# Editing a nanobody against a staphylococcal ABC transporter protein

A leucine in a loop sits at the heart of this site on a putative ABC transporter ATP-binding protein from Staphylococcus. All structures and binding effects here are computed rather than measured, and they may be mistaken.

Target sequence: MNVAVNAKNVSLKLNNKYIVSNISFEIPKGSITLIKGDNGIGKSVTLKLIAQLIRPTKGKIQTNGRIAYAPDKFPNNLKIKVHTFLETIQNLNNNYDHNWKYYSKSFNLSSFEKDKLNQISKGTLQKINIIQALLSNGEILIFDEPFNGLDKKTESNFISLLKKLSKTKTIILTSHESNIVQSFATHELNLHNGKFKTINTNPKFKAITFLTSKNASISFPQVLAQKIHNQININNNSIKIYIDRNDTNIILNNLIKHNYKILEVKDE

Starting nanobody: QVQLVESGGGLVRTGGSLRLSCAASGSISFDSIIKWYRQAPGLQREWIATIRFGIYEYYASSVEGRFTGSRENEETVYLYLNNLEPEDTAVYYCEVRLGFGQPPYWGQGTQVTVSS

Folding the sequences together gives this model.
Amino acid sequence: MNVAVNAKNVSLKLNNKYIVSNISFEIPKGSITLIKGDNGIGKSVTLKLIAQLIRPTKGKIQTNGRIAYAPDKFPNNLKIKVHTFLETIQNLNNNYDHNWKYYSKSFNLSSFEKDKLNQISKGTLQKINIIQALLSNGEILIFDEPFNGLDKKTESNFISLLKKLSKTKTIILTSHESNIVQSFATHELNLHNGKFKTINTNPKFKAITFLTSKNASISFPQVLAQKIHNQININNNSIKIYIDRNDTNIILNNLIKHNYKILEVKDE
Amino acid sequence: QVQLVESGGGLVRTGGSLRLSCAASGSISFDSIIKWYRQAPGLQREWIATIRFGIYEYYASSVEGRFTGSRENEETVYLYLNNLEPEDTAVYYCEVRLGFGQPPYWGQGTQVTVSS
Repeated sequence: MNVAVNAKNVSLKLNNKYIVSNISFEIPKGSITLIKGDNGIGKSVTLKLIAQLIRPTKGKIQTNGRIAYAPDKFPNNLKIKVHTFLETIQNLNNNYDHNWKYYSKSFNLSSFEKDKLNQISKGTLQKINIIQALLSNGEILIFDEPFNGLDKKTESNFISLLKKLSKTKTIILTSHESNIVQSFATHELNLHNGKFKTINTNPKFKAITFLTSKNASISFPQVLAQKIHNQININNNSIKIYIDRNDTNIILNNLIKHNYKILEVKDE
Repeated sequence: QVQLVESGGGLVRTGGSLRLSCAASGSISFDSIIKWYRQAPGLQREWIATIRFGIYEYYASSVEGRFTGSRENEETVYLYLNNLEPEDTAVYYCEVRLGFGQPPYWGQGTQVTVSS
């Protein structure tokens, strides 16, 4: 099994006090890991250690892969336009499936693209903070409290994006609203007791494979199309879609009503 | 290809100050990640600072409050070393990544010697 992060007996001492003491864990590649604990217990410090932004006082931590990092608070004093900031970050990276405009549109930032970072709200800055990490071409995506300041629509879109990204990337995050993250995270590191565990042994998605009676073209009502996280053509007549587990019945009902033959439904 | 040259080292008395520079042959953007390391004779290389100018700065506890990074322009960054002590004697290196996911570039180092 490929390991994204390996921490052995890691401690960090700041101002003669141990903020993190003797923690050990392995984060698997392709996982979504929640770092859990009360405020002030060292969640942000742990993320900075994983991101290789600071070094431990004792122990070893190794992060295997390119890192992207979104800090808890993004500065509000930068006098750079949003589009300039995002373009600069993008231009340092190879060509990818999604450019900065894709993310700007997804997070409803189009009307702010010409504004300077010091002229926009904290909620808008949080969206930019998330996007700059997404543009950094990371294999390991680290988000410190990324939901703070997000409106509900943006929060939902971001959760859907994280689920899609976890197919090829490793995601590590903290959240004050840990119950929401626990519904889709695969692993948890509890800083109170130092224990790392699998918290969701069920797959993140339901995968539905079905036959079409026609070449490759399917149509869903708009409200259902929004529920499809990914679609893969298996062959000329078979399509595999990925949805949230809670959407299984509504999607299956639609497929059956339109006479698609269901080949397989499984957790993935 | 970015080439880096550290400079500004030298001999200084306890309590003194120095300004180290890290000059790049190319452009260092606001998104660049600058790390400073030092290596005392016979010891392992020690991380001392990580700076992404205007976004975040982190310092090792051994130097926090005494060392400060700044940016001169798109090609040169500085590390200000204040209240120097003999334990700060080392060769100082800068590492520059043009972005978080980019490969690192290193200089050859600059010697700092602090006398009692």

Numbering runs sequentially along each chain, without an antibody scheme. The leucine is target Leu53, initially surrounded by Thr50, Tyr56, Tyr58 and Phe100 from the binder's CDR2 and CDR3 loops. CDR1 reaches a helical patch that includes target Phe85, Ile89 and Leu92. Each candidate is built from the current lead and compared with it, beginning with this nanobody.

## F30M/T50I/R52H

Q: What happens with F30M in CDR1 and T50I/R52H in CDR2?

A: The candidate ranks far lower, with no reliable placement on the target. In the current lead, binder Phe30 rests against target Ile80, Phe85 and Thr88, while binder Thr50 and Arg52 hydrogen-bond to the target's Leu53 backbone and Gln132, respectively. Isoleucine lacks threonine's hydroxyl, a plausible cost, but any of these edits could be responsible.

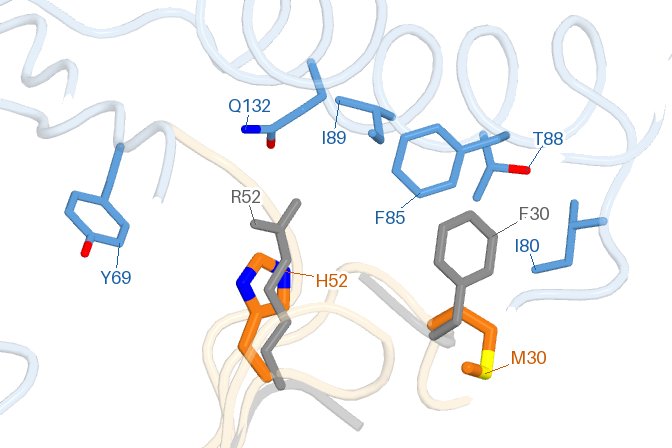
F30M and R52H are overlaid on the earlier pose near target Phe85 and Gln132, with old side chains gray, new ones orange and target residues blue. Only one of the repeated predictions is pictured each time, with dashes for its possible hydrogen bonds; the discussion ignores those that don't recur across predictions.

## Y56W/F100L

Q: How does Y56W/F100L fare, enlarging a CDR2 ring and removing one from CDR3?

A: The calculation strongly disfavors it and cannot settle on a binding mode. Binder Tyr56 and Phe100 both lie against target Leu53 and Tyr69 in the current lead, so reshaping them together may spoil a shared hydrophobic fit.

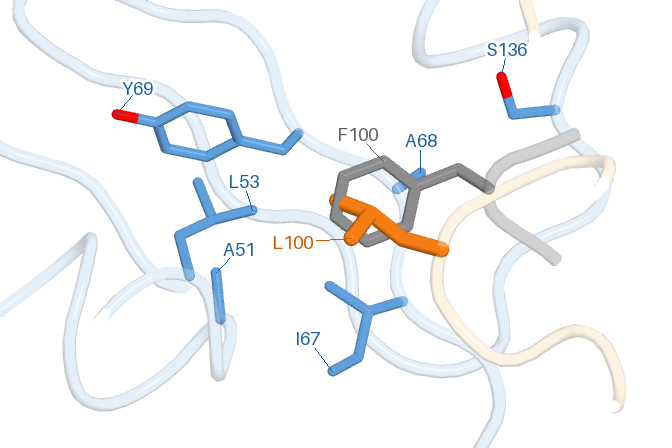
F100L is shown with target Ala51, Leu53, Ile67 and Tyr69.

## R52Y/G54A/L98S

Q: What comes of R52Y/G54A in CDR2, with L98S in CDR3?

A: This candidate is predicted to bind better and becomes the current lead. Binder position 52 trades its hydrogen bond to target Gln132 for packing against target Leu53 and Tyr69, natural partners for an aromatic ring. Binder Ala54 loses glycine's faint contacts, and Ser98 only grazes target Leu92, as leucine did.

Nearby, binder Phe53 gains target Phe74 and Pro75, and binder Tyr56 leaves target Leu53 and hydrogen-bonds to the target's Lys73 backbone. Binder Asp31 and Ile55 lose target Leu92 and Phe74, respectively. The new tyrosine may drive this rearrangement, but its effect is not isolated.

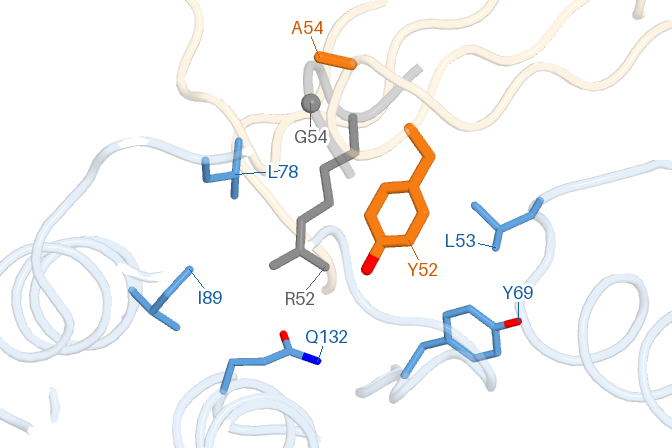
R52Y and G54A appear with target Leu53, Tyr69, Leu78 and Gln132.

## D31E/I55L/F100L

Q: Where does D31E/I55L/F100L land, with an edit in each CDR?

A: It ranks lower. Binder Glu31 adds contact with target Leu92, binder Leu55 adds target Asn77, and binder Leu100 keeps phenylalanine's target partners: Ala51, Leu53, Ile67 and Tyr69. However, binder Gln102 loses its hydrogen bond to the target's Leu92 backbone. That loss, or a looser fit without the ring, may outweigh the additions.

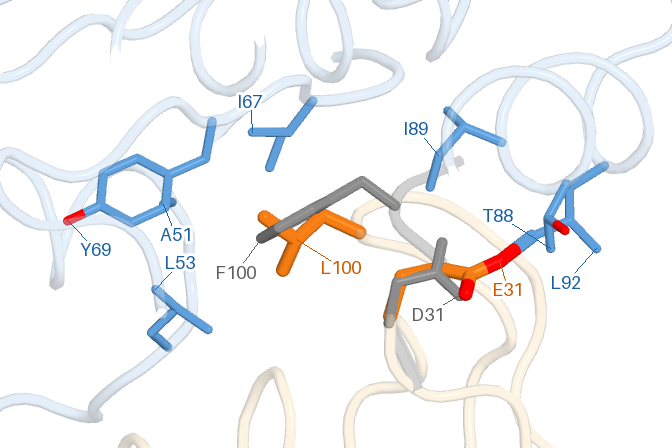
F100L and D31E are drawn with target Leu53, Tyr69, Ile89 and Leu92.

## D31I/Q102R

Q: What does D31I in CDR1 do alongside Q102R in CDR3?

A: The pair is favored by the calculation, and both edits join the current lead. Binder Ile31 contacts target Ile89 and Leu92, whereas aspartate reached only Ile89. Replacing a charge with hydrocarbon plausibly suits this greasy helix. Binder Arg102 keeps the hydrogen bond to the target's Leu92 backbone but drops the one to target Asn93. Neither edit can claim the gain alone.

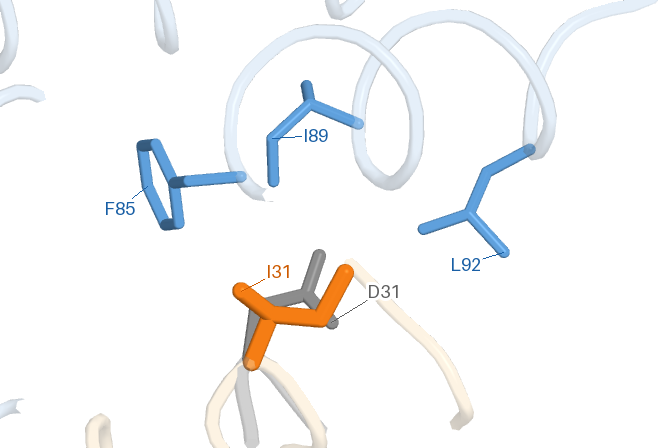
D31I is shown beside target Phe85, Ile89 and Leu92.

## Y58H/F100V/G101E

Q: How about Y58H in CDR2 with F100V/G101E in CDR3?

A: Predicted binding is much worse, and no dependable pose emerges. In the current lead, binder Tyr58 lies along target Lys48, Leu53 and Ile54, while binder Gly101 brushes target Arg66 and Ile67. Smaller side chains at binder positions 58 and 100 may leave hydrophobic surface uncovered. Any attraction between the new glutamate and target Arg66 fails to rescue the combination.

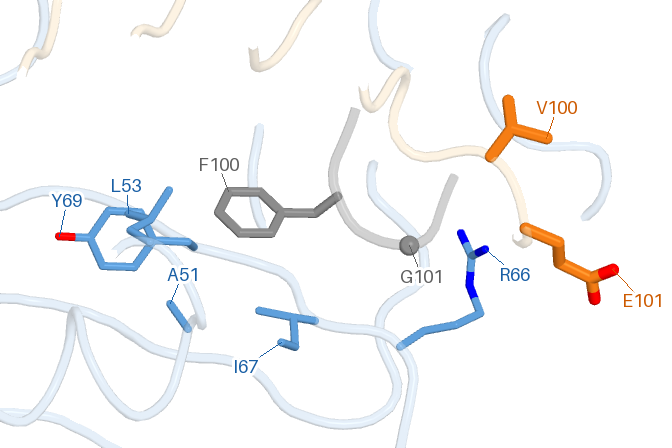
F100V and G101E are overlaid on the earlier pose near target Leu53, Arg66 and Ile67.

## S32G/I34V

Q: What follows from trimming CDR1 with S32G/I34V?

A: The pair is predicted to be highly deleterious, leaving the nanobody's placement uncertain. Neither binder Ser32 nor Ile34 steadily touches the target, so contacts do not explain this. A more flexible, less supported loop is one possibility.

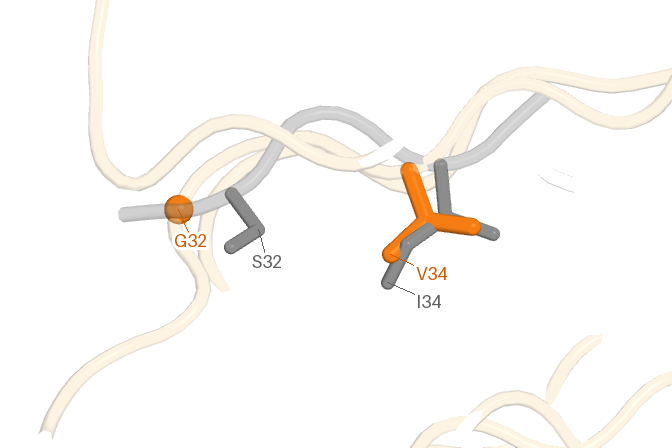
S32G and I34V are shown with no target residue close enough to draw.

## Y58V/G101W/R102T

Q: How does Y58V in CDR2 combine with G101W/R102T in CDR3?

A: The result ranks far below the current lead and has no trustworthy pose. Valine removes the binder ring beside target Leu53, and threonine may be too short to reach the target's Leu92 backbone. Tryptophan could also crowd target Arg66 and Ile67.

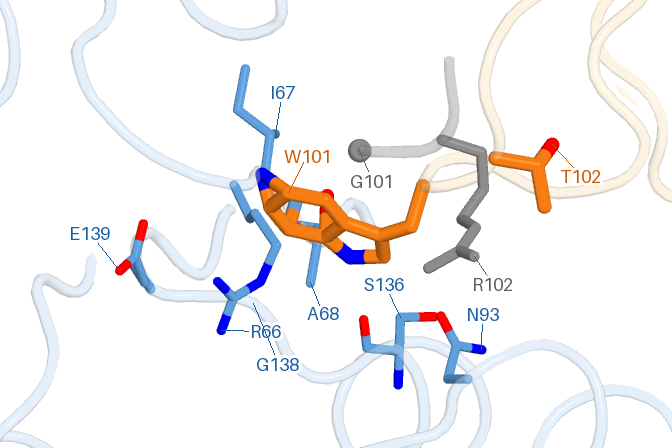
G101W and R102T appear with target Arg66, Ile67 and Asn93.

## T50K/Y56H/Y59F

Q: What is the effect of T50K/Y56H/Y59F, all in CDR2?

A: The set is heavily disfavored by the calculation, with the complex left unresolved. Binder Thr50 and Tyr56 normally hydrogen-bond to the target backbone at Leu53 and Lys73, and their replacements may not match that geometry. Binder Tyr59 has only a glancing contact with target Leu14 to lose.

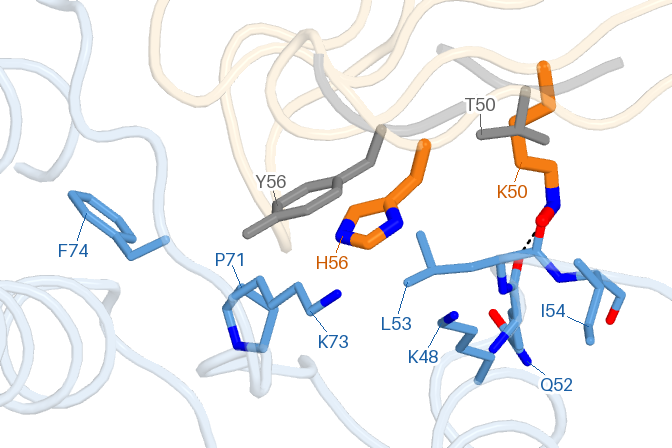
Y56H and T50K are drawn with target Leu53, Pro71 and Lys73.

## I33L/F100Y

Q: What happens when I33L in CDR1 accompanies F100Y in CDR3?

A: The nanobody is predicted to bind worse, in a different pose. Binder Tyr100 leaves phenylalanine's hydrophobic patch for target Leu92, Asn93 and Asn94, forming a backbone-to-backbone hydrogen bond with target Asn91. Binder residue 33 shifts its faint contact from target Leu53 to Leu92. The original patch may accommodate a hydroxyl poorly, though I33L could contribute.

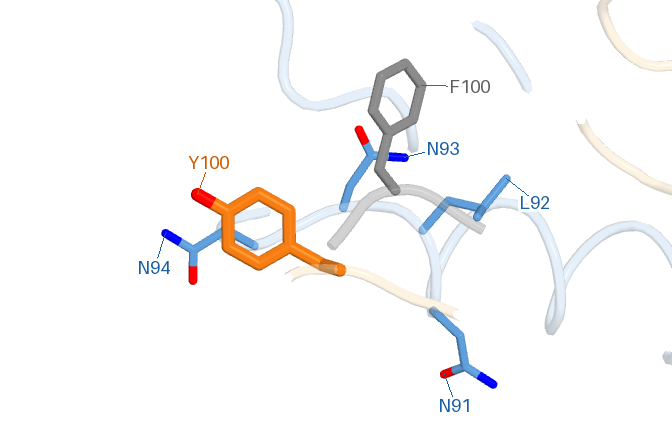
F100Y is shown near target Asn91, Leu92, Asn93 and Asn94, with the old binder overlaid on the new pose.

## I33L/I34V

Q: How does CDR1 take the conservative pair I33L/I34V?

A: This candidate ranks lower. Binder Leu33 now sits more fully against target Leu53, while binder Val34, like isoleucine, makes no lasting contact. Binder Phe30 and Ile31 also gain target Leu78 and Phe85, respectively, so the contacts do not account for the decline.

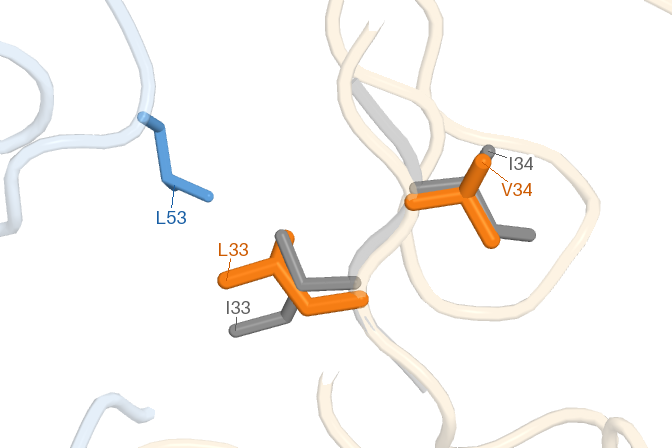
I33L and I34V appear with target Leu53.

## T50F/G101Y

Q: What do the extra rings of T50F/G101Y bring to CDR2 and CDR3?

A: They are predicted to be strongly deleterious, and no convincing arrangement is found. Phenylalanine cannot supply binder Thr50's hydroxyl beside the target's Leu53 backbone, and tyrosine may not fit where glycine skims target Arg66 and Ile67.

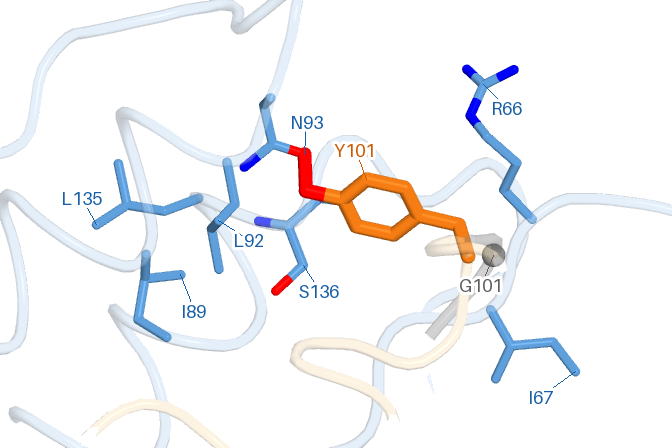
G101Y is drawn with target Arg66, Ile67, Leu92 and Asn93.

## F30D/S98L/R102A

Q: Where does F30D in CDR1, with S98L/R102A in CDR3, leave the design?

A: The combination is predicted to be roughly neutral, and the current lead stays. Binder Asp30 contacts target Leu78 instead of Ile80 and Phe85, and binder Ala102 loses the backbone hydrogen bond. Meanwhile, binder Leu98 settles against target Leu92, and binder Ile31 gains target Phe85. This new hydrophobic packing may offset the losses.

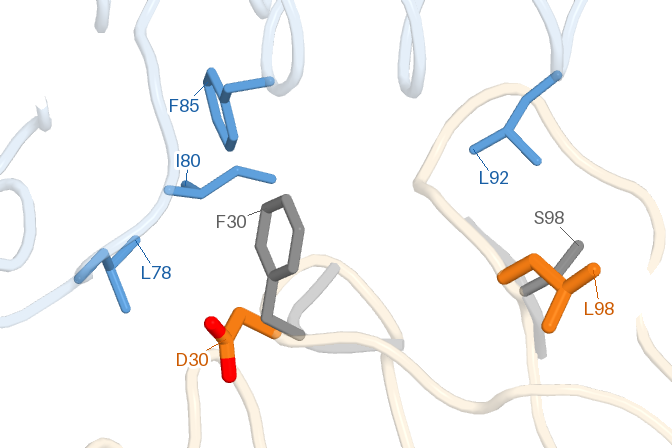
F30D and S98L are shown with target Leu78, Ile80, Phe85 and Leu92.

## F30D/G101L

Q: What if F30D is paired with G101L in CDR3 instead?

A: The candidate ranks much lower and cannot be placed with confidence. Both the binder's ring against target Ile80 and Phe85 and its glycine beside target Arg66 and Ile67 are gone. Since F30D is tolerated with S98L/R102A, suspicion falls on G101L, although those companions may have compensated for the aspartate.

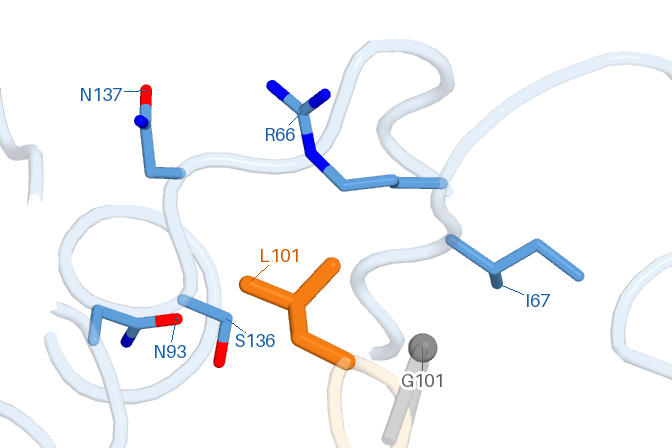
G101L appears with target Arg66, Ile67 and Asn93.

## The resulting design: D31I/R52Y/G54A/L98S/Q102R

The best design combines R52Y/G54A/L98S with D31I/Q102R. It ranks far higher than the starting nanobody, and confidence in its predicted interface is moderate.

Final sequence: QVQLVESGGGLVRTGGSLRLSCAASGSISFISIIKWYRQAPGLQREWIATIYFAIYEYYASSVEGRFTGSRENEETVYLYLNNLEPEDTAVYYCEVRSGFGRPPYWGQGTQVTVSS

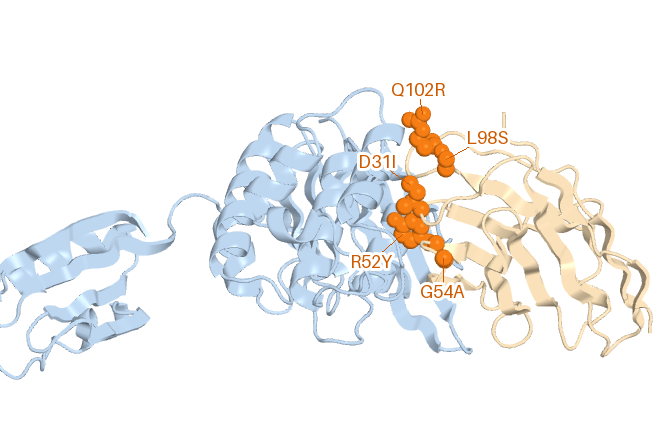
The whole final complex shows the target in pale blue and the binder in pale orange, with side chains that differ from the start as orange spheres.

## What this target wants from a binder

The predictions favor aromatic rings around target Leu53, supplied by binder Tyr52, Tyr58 and Phe100. Binder Phe53, Ile55 and Tyr56 cover the loop around target Pro75, and framework Trp47 meets target Ile54 and Arg55. At target Ile89 and Leu92, the favored design presents a nonpolar Ile31.

Polar binder side chains anchor this packing to the target backbone: Lys35 to Gln52, Thr50 to Leu53, Tyr56 to Lys73 and Arg102 to Leu92. Binder Arg102 and Phe30 appear negotiable when other packing compensates.

The calculation disfavors every candidate that replaces binder Thr50, Tyr56, Tyr58, Phe100 or Gly101, or alters CDR1 positions 32 to 34. Those edits always come with others, so individual blame is uncertain. On balance, the predictions favor keeping the small hydroxyl at 50, the existing rings and that stretch of CDR1, and avoiding bulk at 101.